# Design review: a nanobody against a DUF504 domain-containing protein

Target, a DUF504 domain-containing protein from Candidatus Woesearchaeota archaeon: METIVELMNKIKWKEEDKSKFKIAYLDRFKDELQEIKFLDIKEINKFSMIIAMDFGDVEIPLHRIRKVYRDNVCIWKRD

Starting binder, a nanobody of 113 residues: QVQLQESGGGLVQAGGSLRLSCAASGNTDTIDWMGWYRQAPGKEREFVAAISTSGSTIYADSVKGRFTISRDNAKNTVYLQMNSLKPEDTAVYYCASGFLNYWGQGTQVTVSS

Folding the sequences together gives this model.
Amino acid sequence: METIVELMNKIKWKEEDKSKFKIAYLDRFKDELQEIKFLDIKEINKFSMIIAMDFGDVEIPLHRIRKVYRDNVCIWKRD
Amino acid sequence: QVQLQESGGGLVQAGGSLRLSCAASGNTDTIDWMGWYRQAPGKEREFVAAISTSGSTIYADSVKGRFTISRDNAKNTVYLQMNSLKPEDTAVYYCASGFLNYWGQGTQVTVSS
């Protein structure tokens, strides 16, 4: 299974319609998965991503990403 | 800030080869992925190839087997070896880096029949 960093960059560089993609990450405070649109991601570095939200940018560690969806079908996951 | 400088474009006959270079300068410590897009007149910009600092590669289906992307991490430079060129490869080729937030000025590649 490819790494989350490889998958995210494949989507960013190669996919023509990125609006089909969502990711789910573990919200440490709520201890539950939160979904965001791929298009809300501003940056990805080696260890985290910066997500644009209405109240400002939020940095989320990549190790918290648990699932990636294309058209609501899970294409990548880890436990 | 990161600056990207392309070189190596030009005019070549169909079936020929060219090698493009893109050198990154400035604050390059955060750059992992670098690569190429191209845009022909009247068409939307399209992905060509990308490579990470670890050597992972992604290619557009239209160039697989003909183009090879490579990287010299010490020089912060990526290369695109373009073989078996076709007239439909004619375009301005743009280097990009980061999460597509840095772009070069572009270099023209023209493939004549």

## The site on the target

Both chains are numbered sequentially from their first residue, so binder positions may differ from standard antibody numbering. Every structure and every outcome below is computed; no binding has been measured.

The starting nanobody is modelled against a helical stretch of the target that includes E6, N9, K10, K12, W13 and K14, and against a neighbouring patch formed by F38, I41, E43 and I44. W13 is the centrepiece. The binder's W33, Y37, F47, A50, A96 and L100 all lie against it, and the side chain of Y37 also hydrogen-bonds to its backbone. Around it the surface is rich in lysine: the binder's D61 forms a salt bridge with K14, while its K64 sits near that same lysine with a like charge. In CDR2, S56 hydrogen-bonds to E6, I58 rests on K10 and K14, and the backbone of Y59 hydrogen-bonds to K14. In CDR3, F99 covers K12, F38, I41, E43 and I44.

## The binder's loops around W13

The first round makes one change in CDR3, S97N. In the baseline, S97 only grazes the target's W13. Predicted affinity decreases. The model offers no reliable placement for N97, so the contacts do not show why; a bulkier polar side chain may simply fit poorly beside the tryptophan.

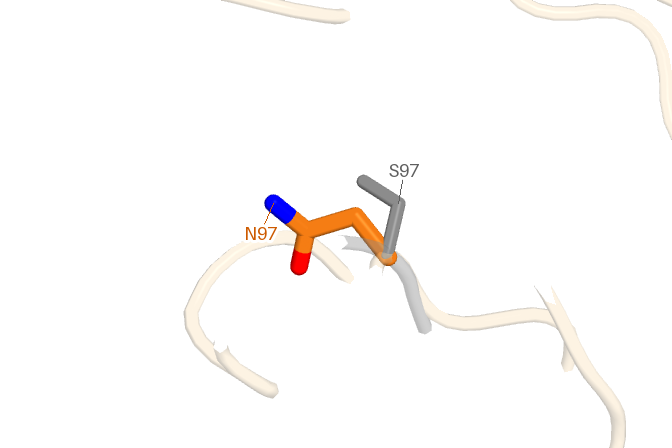
Close-up of S97N, with the old side chain in gray and the new one in orange; no target residue is close enough to be drawn in blue. Each close-up shows one of several predicted models, with close polar atoms joined by dashes; only those that persist from model to model count as bonds in the text.

The next round returns to the same baseline and combines D32R + W33F + F99Q. D32 in CDR1 has a marginal contact with V5, W33 lies against N9 and W13, and F99 covers the patch from K12 to I44. Predicted affinity decreases sharply, and none of the three new residues has a dependable position. Replacing F99 with a polar amide probably suits the greasy part of that patch badly, though the round cannot separate this from the other two changes.

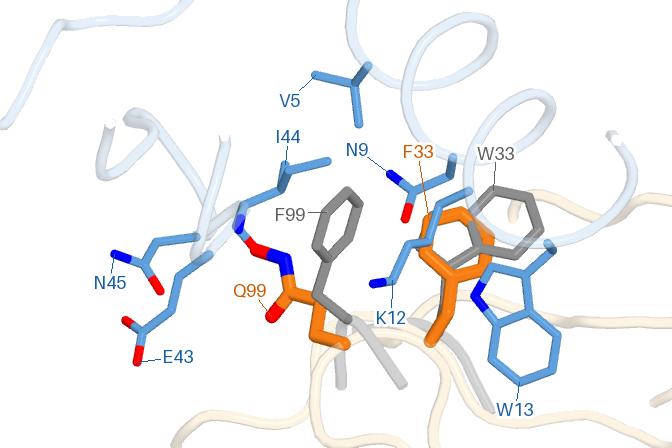
Close-up of W33F and F99Q, with V5, N9, K12, W13, E43, I44 and N45 of the target.

A50Q is tried alone, again on the starting design. A50 is a small CDR2 residue set directly against W13. The change brings a large drop in predicted affinity, and Q50 cannot be placed with confidence. The likely reason is size and polarity: a long amide replaces a methyl group next to a broad aromatic ring.

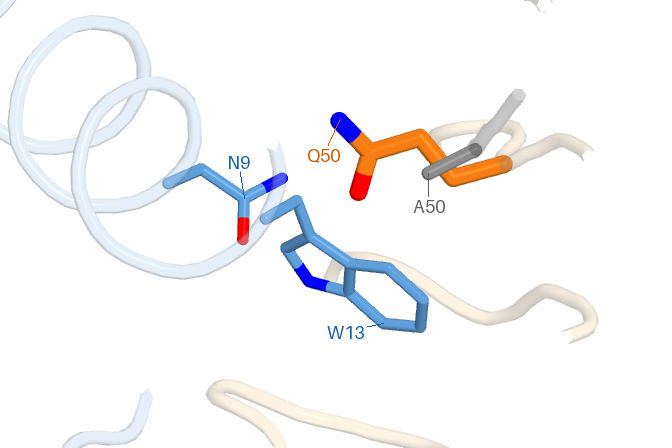
Close-up of A50Q, with N9 and W13 of the target.

A50 changes again in the following round, A50M + I58P + Y59F, all within CDR2. Here A50 touches W13, I58 covers K10 and K14, and Y59 reaches K14 through a backbone hydrogen bond. Predicted affinity decreases, and the modelled interface is too uncertain to assign new contacts. Methionine is greasy but much larger than alanine, so bulk at position 50 may again be a problem; the other two changes could equally be responsible.

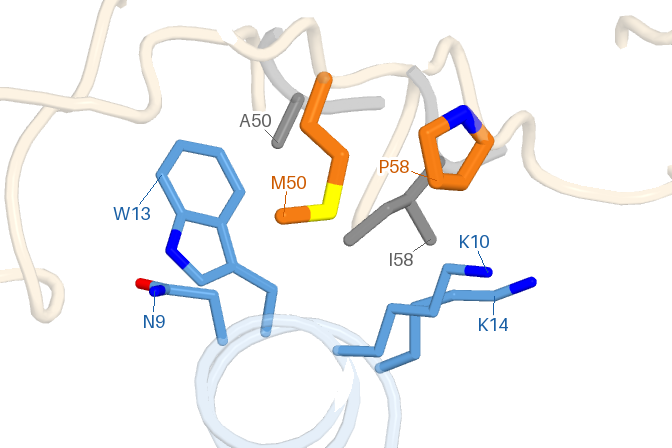
Close-up of A50M and I58P, with N9, K10, W13 and K14 of the target.

G35L + G98D + F99Y comes next. G35 in CDR1 and G98 in CDR3 each lie at the edge of W13, while F99 holds its broad contact with K12, F38, I41, E43 and I44. The result is a steep fall in predicted affinity, with no trustworthy pose for any of the new side chains. Two glycines gain bulk and F99 gains a hydroxyl, and nothing here shows which matters most.

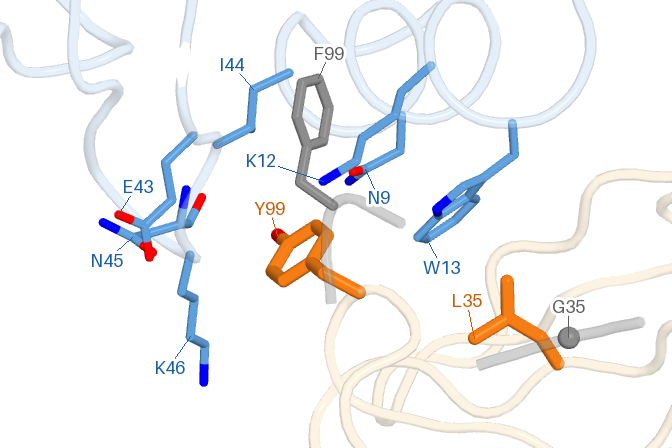
Close-up of G35L and F99Y, with N9, K12, W13, E43, I44, N45 and K46 of the target.

W33N tests position 33 alone. The tryptophan it removes lies over N9 and W13. Predicted affinity decreases sharply, and N33 has no settled place in the model. Asparagine is small and polar, so the loss of an aromatic surface against W13 is the probable cause.

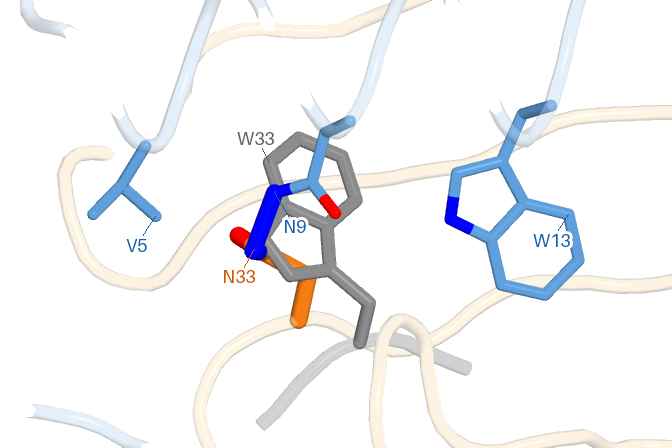
Close-up of W33N, with V5, N9 and W13 of the target.

M34W changes the neighbouring CDR1 residue, which makes only slight contact with W13. Predicted affinity is essentially unchanged, and the baseline stays as it was. W34 still has no more than a slight contact with W13, although F99 now also meets N9. A position so marginal to the interface probably has little influence either way.

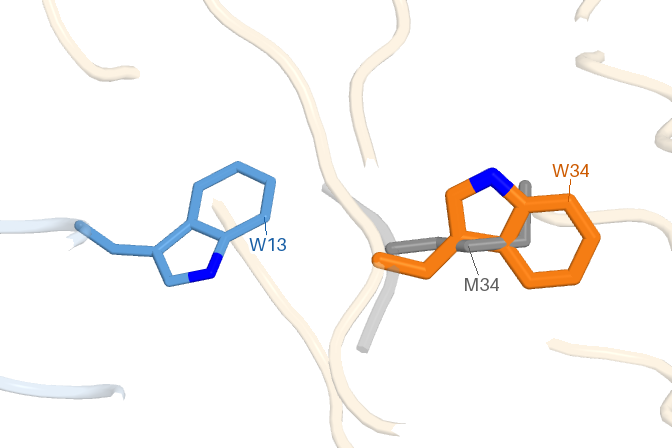
Close-up of M34W, with W13 of the target.

## CDR2 and CDR1 over the helical face

Y59G removes an entire side chain from CDR2. What Y59 gives the target is a hydrogen bond to K14, made by its backbone. Predicted affinity increases, and Y59G is carried forward into the baseline. G59 keeps the same backbone hydrogen bond, and W33 now also touches E6. The tyrosine ring had no listed contact with the target, which fits its being dispensable.

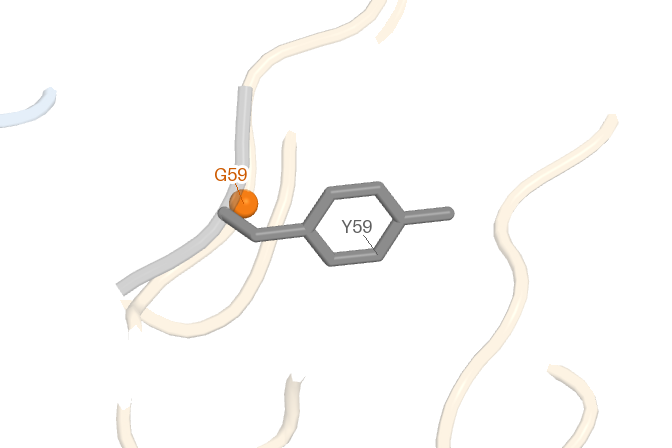
Close-up of Y59G; no target residue is close enough to be drawn.

W33Y is made on this updated baseline, where W33 contacts E6, N9 and W13. Predicted affinity increases again, and the baseline now carries both Y59G and W33Y. Y33 gives up E6 but holds N9 and W13, while I58 extends its contacts to those same two residues. A smaller ring may keep the aromatic contact and leave I58 more room, which also fits the poor showing of the non-aromatic N33.

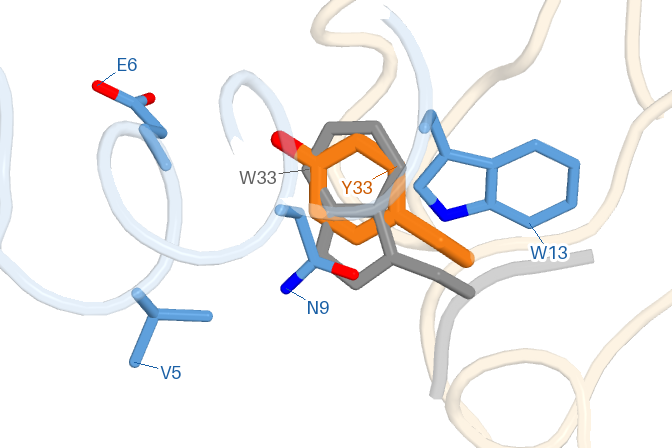
Close-up of W33Y, with V5, E6, N9 and W13 of the target.

## CDR3 and its neighbours

G98S is a small change in CDR3 at a residue with no steady contact in the baseline. Predicted affinity stays about level, so G98 is retained. S98 finds no steady contact either. Elsewhere, D32 now reaches K46 and S56 lies against E6, but these gains do not register in the outcome.

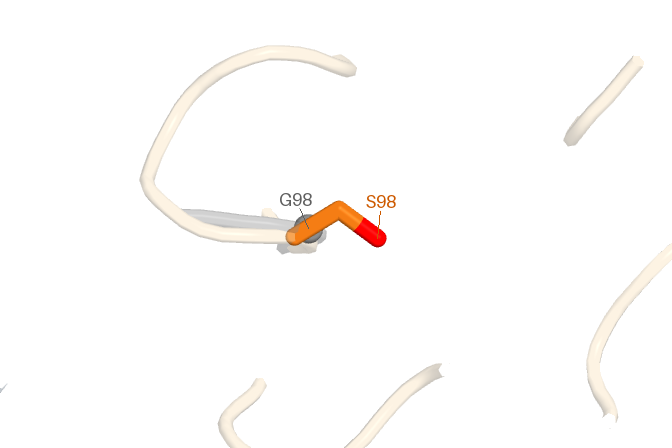
Close-up of G98S; no target residue is close enough to be drawn.

F99K, made alone, replaces a ring that covers K12, F38, E43 and I44. Predicted affinity decreases sharply. K99 does form a salt bridge with E43 and lies against it, and CDR1 gains as well: T30 meets N45 and pairs with K46 through a backbone hydrogen bond, while D32 touches K46. The contacts with K12, F38 and I44 are gone, however, and one charge pair probably cannot make up for that lost hydrophobic cover.

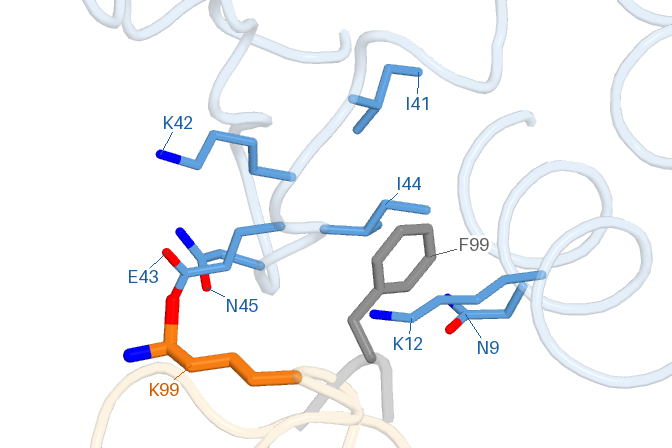
Close-up of F99K, with N9, K12, I41, K42, E43, I44 and N45 of the target.

S56T keeps a hydroxyl at a CDR2 position that hydrogen-bonds to E6. Predicted affinity is practically the same, and the baseline keeps S56. T56 retains the hydrogen bond and adds some contact with E6 through its larger side chain; the extra methyl seems to be worth little.

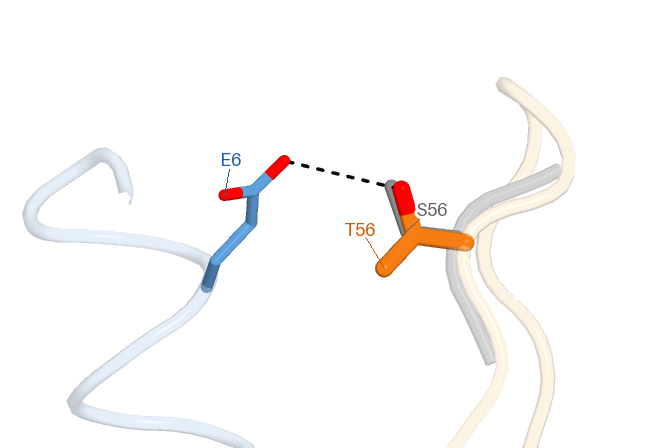
Close-up of S56T, with E6 of the target.

T30S + G35S + F99Y spans CDR1 and CDR3. T30 lies at the edge of N45 and K46, G35 at the edge of W13, and F99 over K12, F38, E43 and I44. Predicted affinity falls a long way, and the new interface cannot be read with confidence. F99Y has now appeared in two failing combinations, each time with a change at G35, so neither position can be blamed alone.

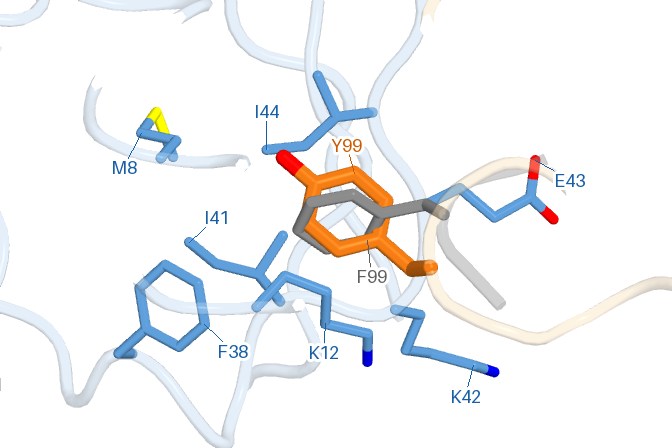
Close-up of F99Y laid onto the earlier design's pose, with M8, K12, F38, I41, K42, E43 and I44 of the target.

M34A + I58Y + N101D follows. M34 has its slight contact with W13, I58 spans N9, K10, W13 and K14, and the side chain of N101 hydrogen-bonds to the backbone of K42. The combination sharply lowers predicted affinity and leaves all three new residues without a reliable pose. I58 has the widest contact of the three, so a bulky ring there is a reasonable suspect, but an unproven one.

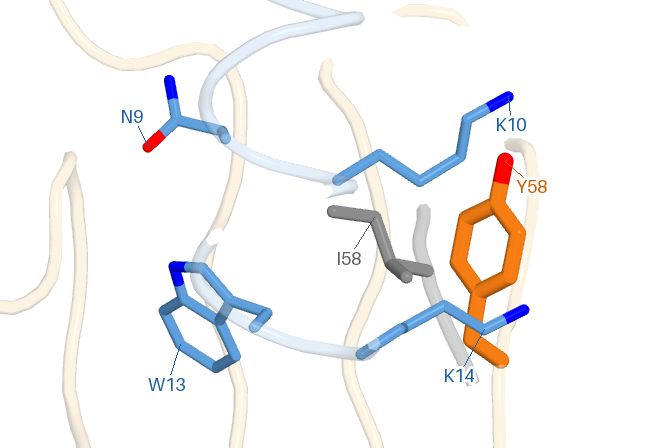
Close-up of I58Y, with N9, K10, W13 and K14 of the target.

## CDR1 and CDR3 along the strand

T30I + G98T + F99K is made on the baseline carrying Y59G and W33Y. T30 only skirts N45 and K46, G98 has no steady contact, and F99 covers K12, F38, E43 and I44. Predicted affinity increases, and all three changes join the baseline.

I30 now rests on N45 and shares a backbone hydrogen bond with K46. T98 lies against I44, pairs with it backbone to backbone, and makes another backbone hydrogen bond to K12. K99 sits against E43. Around them, D32 touches K46, the backbone of S97 hydrogen-bonds to K12, and L100 pairs with the backbone of K42. There are losses too: Y37's hydrogen bond to W13, S56's to E6, and L100's contact with W13. Since F99K alone does badly on this same baseline, the new partners probably make lysine acceptable by supplying contacts along the strand. How much I30 and T98 each contribute is not resolved.

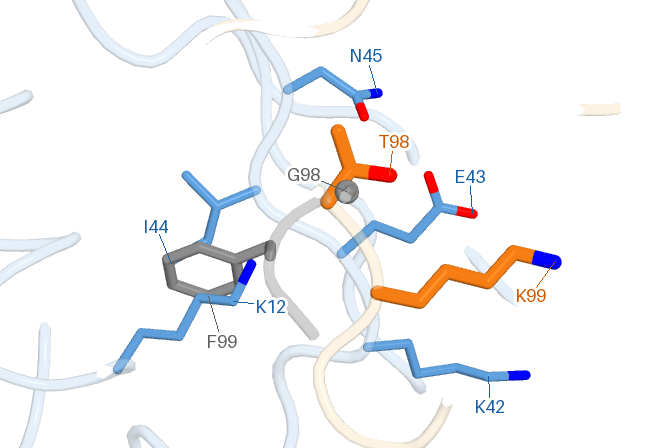
Close-up of G98T and F99K, with the old binder laid onto the new pose and K12, K42, E43, I44 and N45 of the target.

I58L + K99F + L100P starts from that new baseline. I58 spans N9, K10, W13 and K14; K99 lies against E43; L100 covers K12, I41, K42, E43 and I44 and pairs with the backbone of K42. Predicted affinity decreases sharply, so the baseline stands. L58 loses K14, F99 touches E43, I44 and N45, and P100 has no steady contact at all. S56 regains its hydrogen bond to E6, while I30 loses both N45 and K46 and S97 loses K12. Losing everything L100 provides is the most visible damage, though three changes share the result.

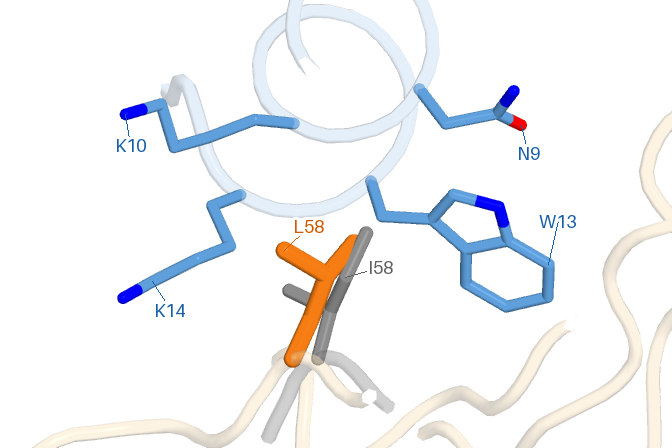
Close-up of I58L, with N9, K10, W13 and K14 of the target.

The best design overall is therefore the baseline with Y59G + W33Y + T30I + G98T + F99K. Its predicted affinity is far higher than that of the starting design, and its modelled interface is confident.

Final binder: QVQLQESGGGLVQAGGSLRLSCAASGNTDIIDYMGWYRQAPGKEREFVAAISTSGSTIGADSVKGRFTISRDNAKNTVYLQMNSLKPEDTAVYYCASTKLNYWGQGTQVTVSS

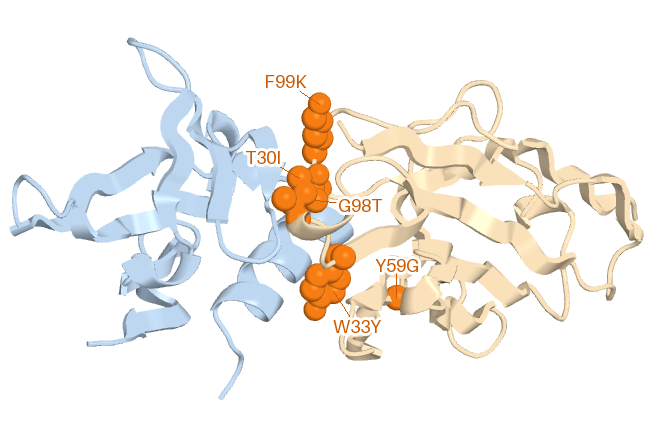
The whole final complex, with the target in pale blue, the binder in pale orange and the side chains that differ from the start as orange spheres.

## What this target wants from a binder

The predictions favor a binder built around W13. Position 33 wants an aromatic side chain, with tyrosine better than tryptophan and asparagine poor; phenylalanine was tried only in company. Position 50 wants to stay small, since glutamine fails alone and methionine fails within a combination. Y37, F47 and A96 complete the contact with W13 and were never varied.

Beside W13, position 58 favors isoleucine, which spans N9, K10, W13 and K14. Proline, tyrosine and leucine all appear there in losing rounds, but never alone. Position 59 needs only its backbone to reach K14, so glycine serves better than tyrosine. D61, also never varied, supplies an acid for K14. Serine and threonine perform alike at position 56, and position 34 tolerates tryptophan.

Along the strand, the model favors backbone pairing: position 30 with K46, 98 with I44 and 100 with K42. Isoleucine at 30 and threonine at 98 succeed together, with lysine at 99 facing E43. That lysine is a poor choice without them, so position 99 should be designed together with its neighbours. Leucine at 100 appears valuable and proline there risky, though the evidence comes from a combined round. The main things to avoid are bulk at position 50, loss of the ring at 33, and a charge at 99 without supporting contacts around it.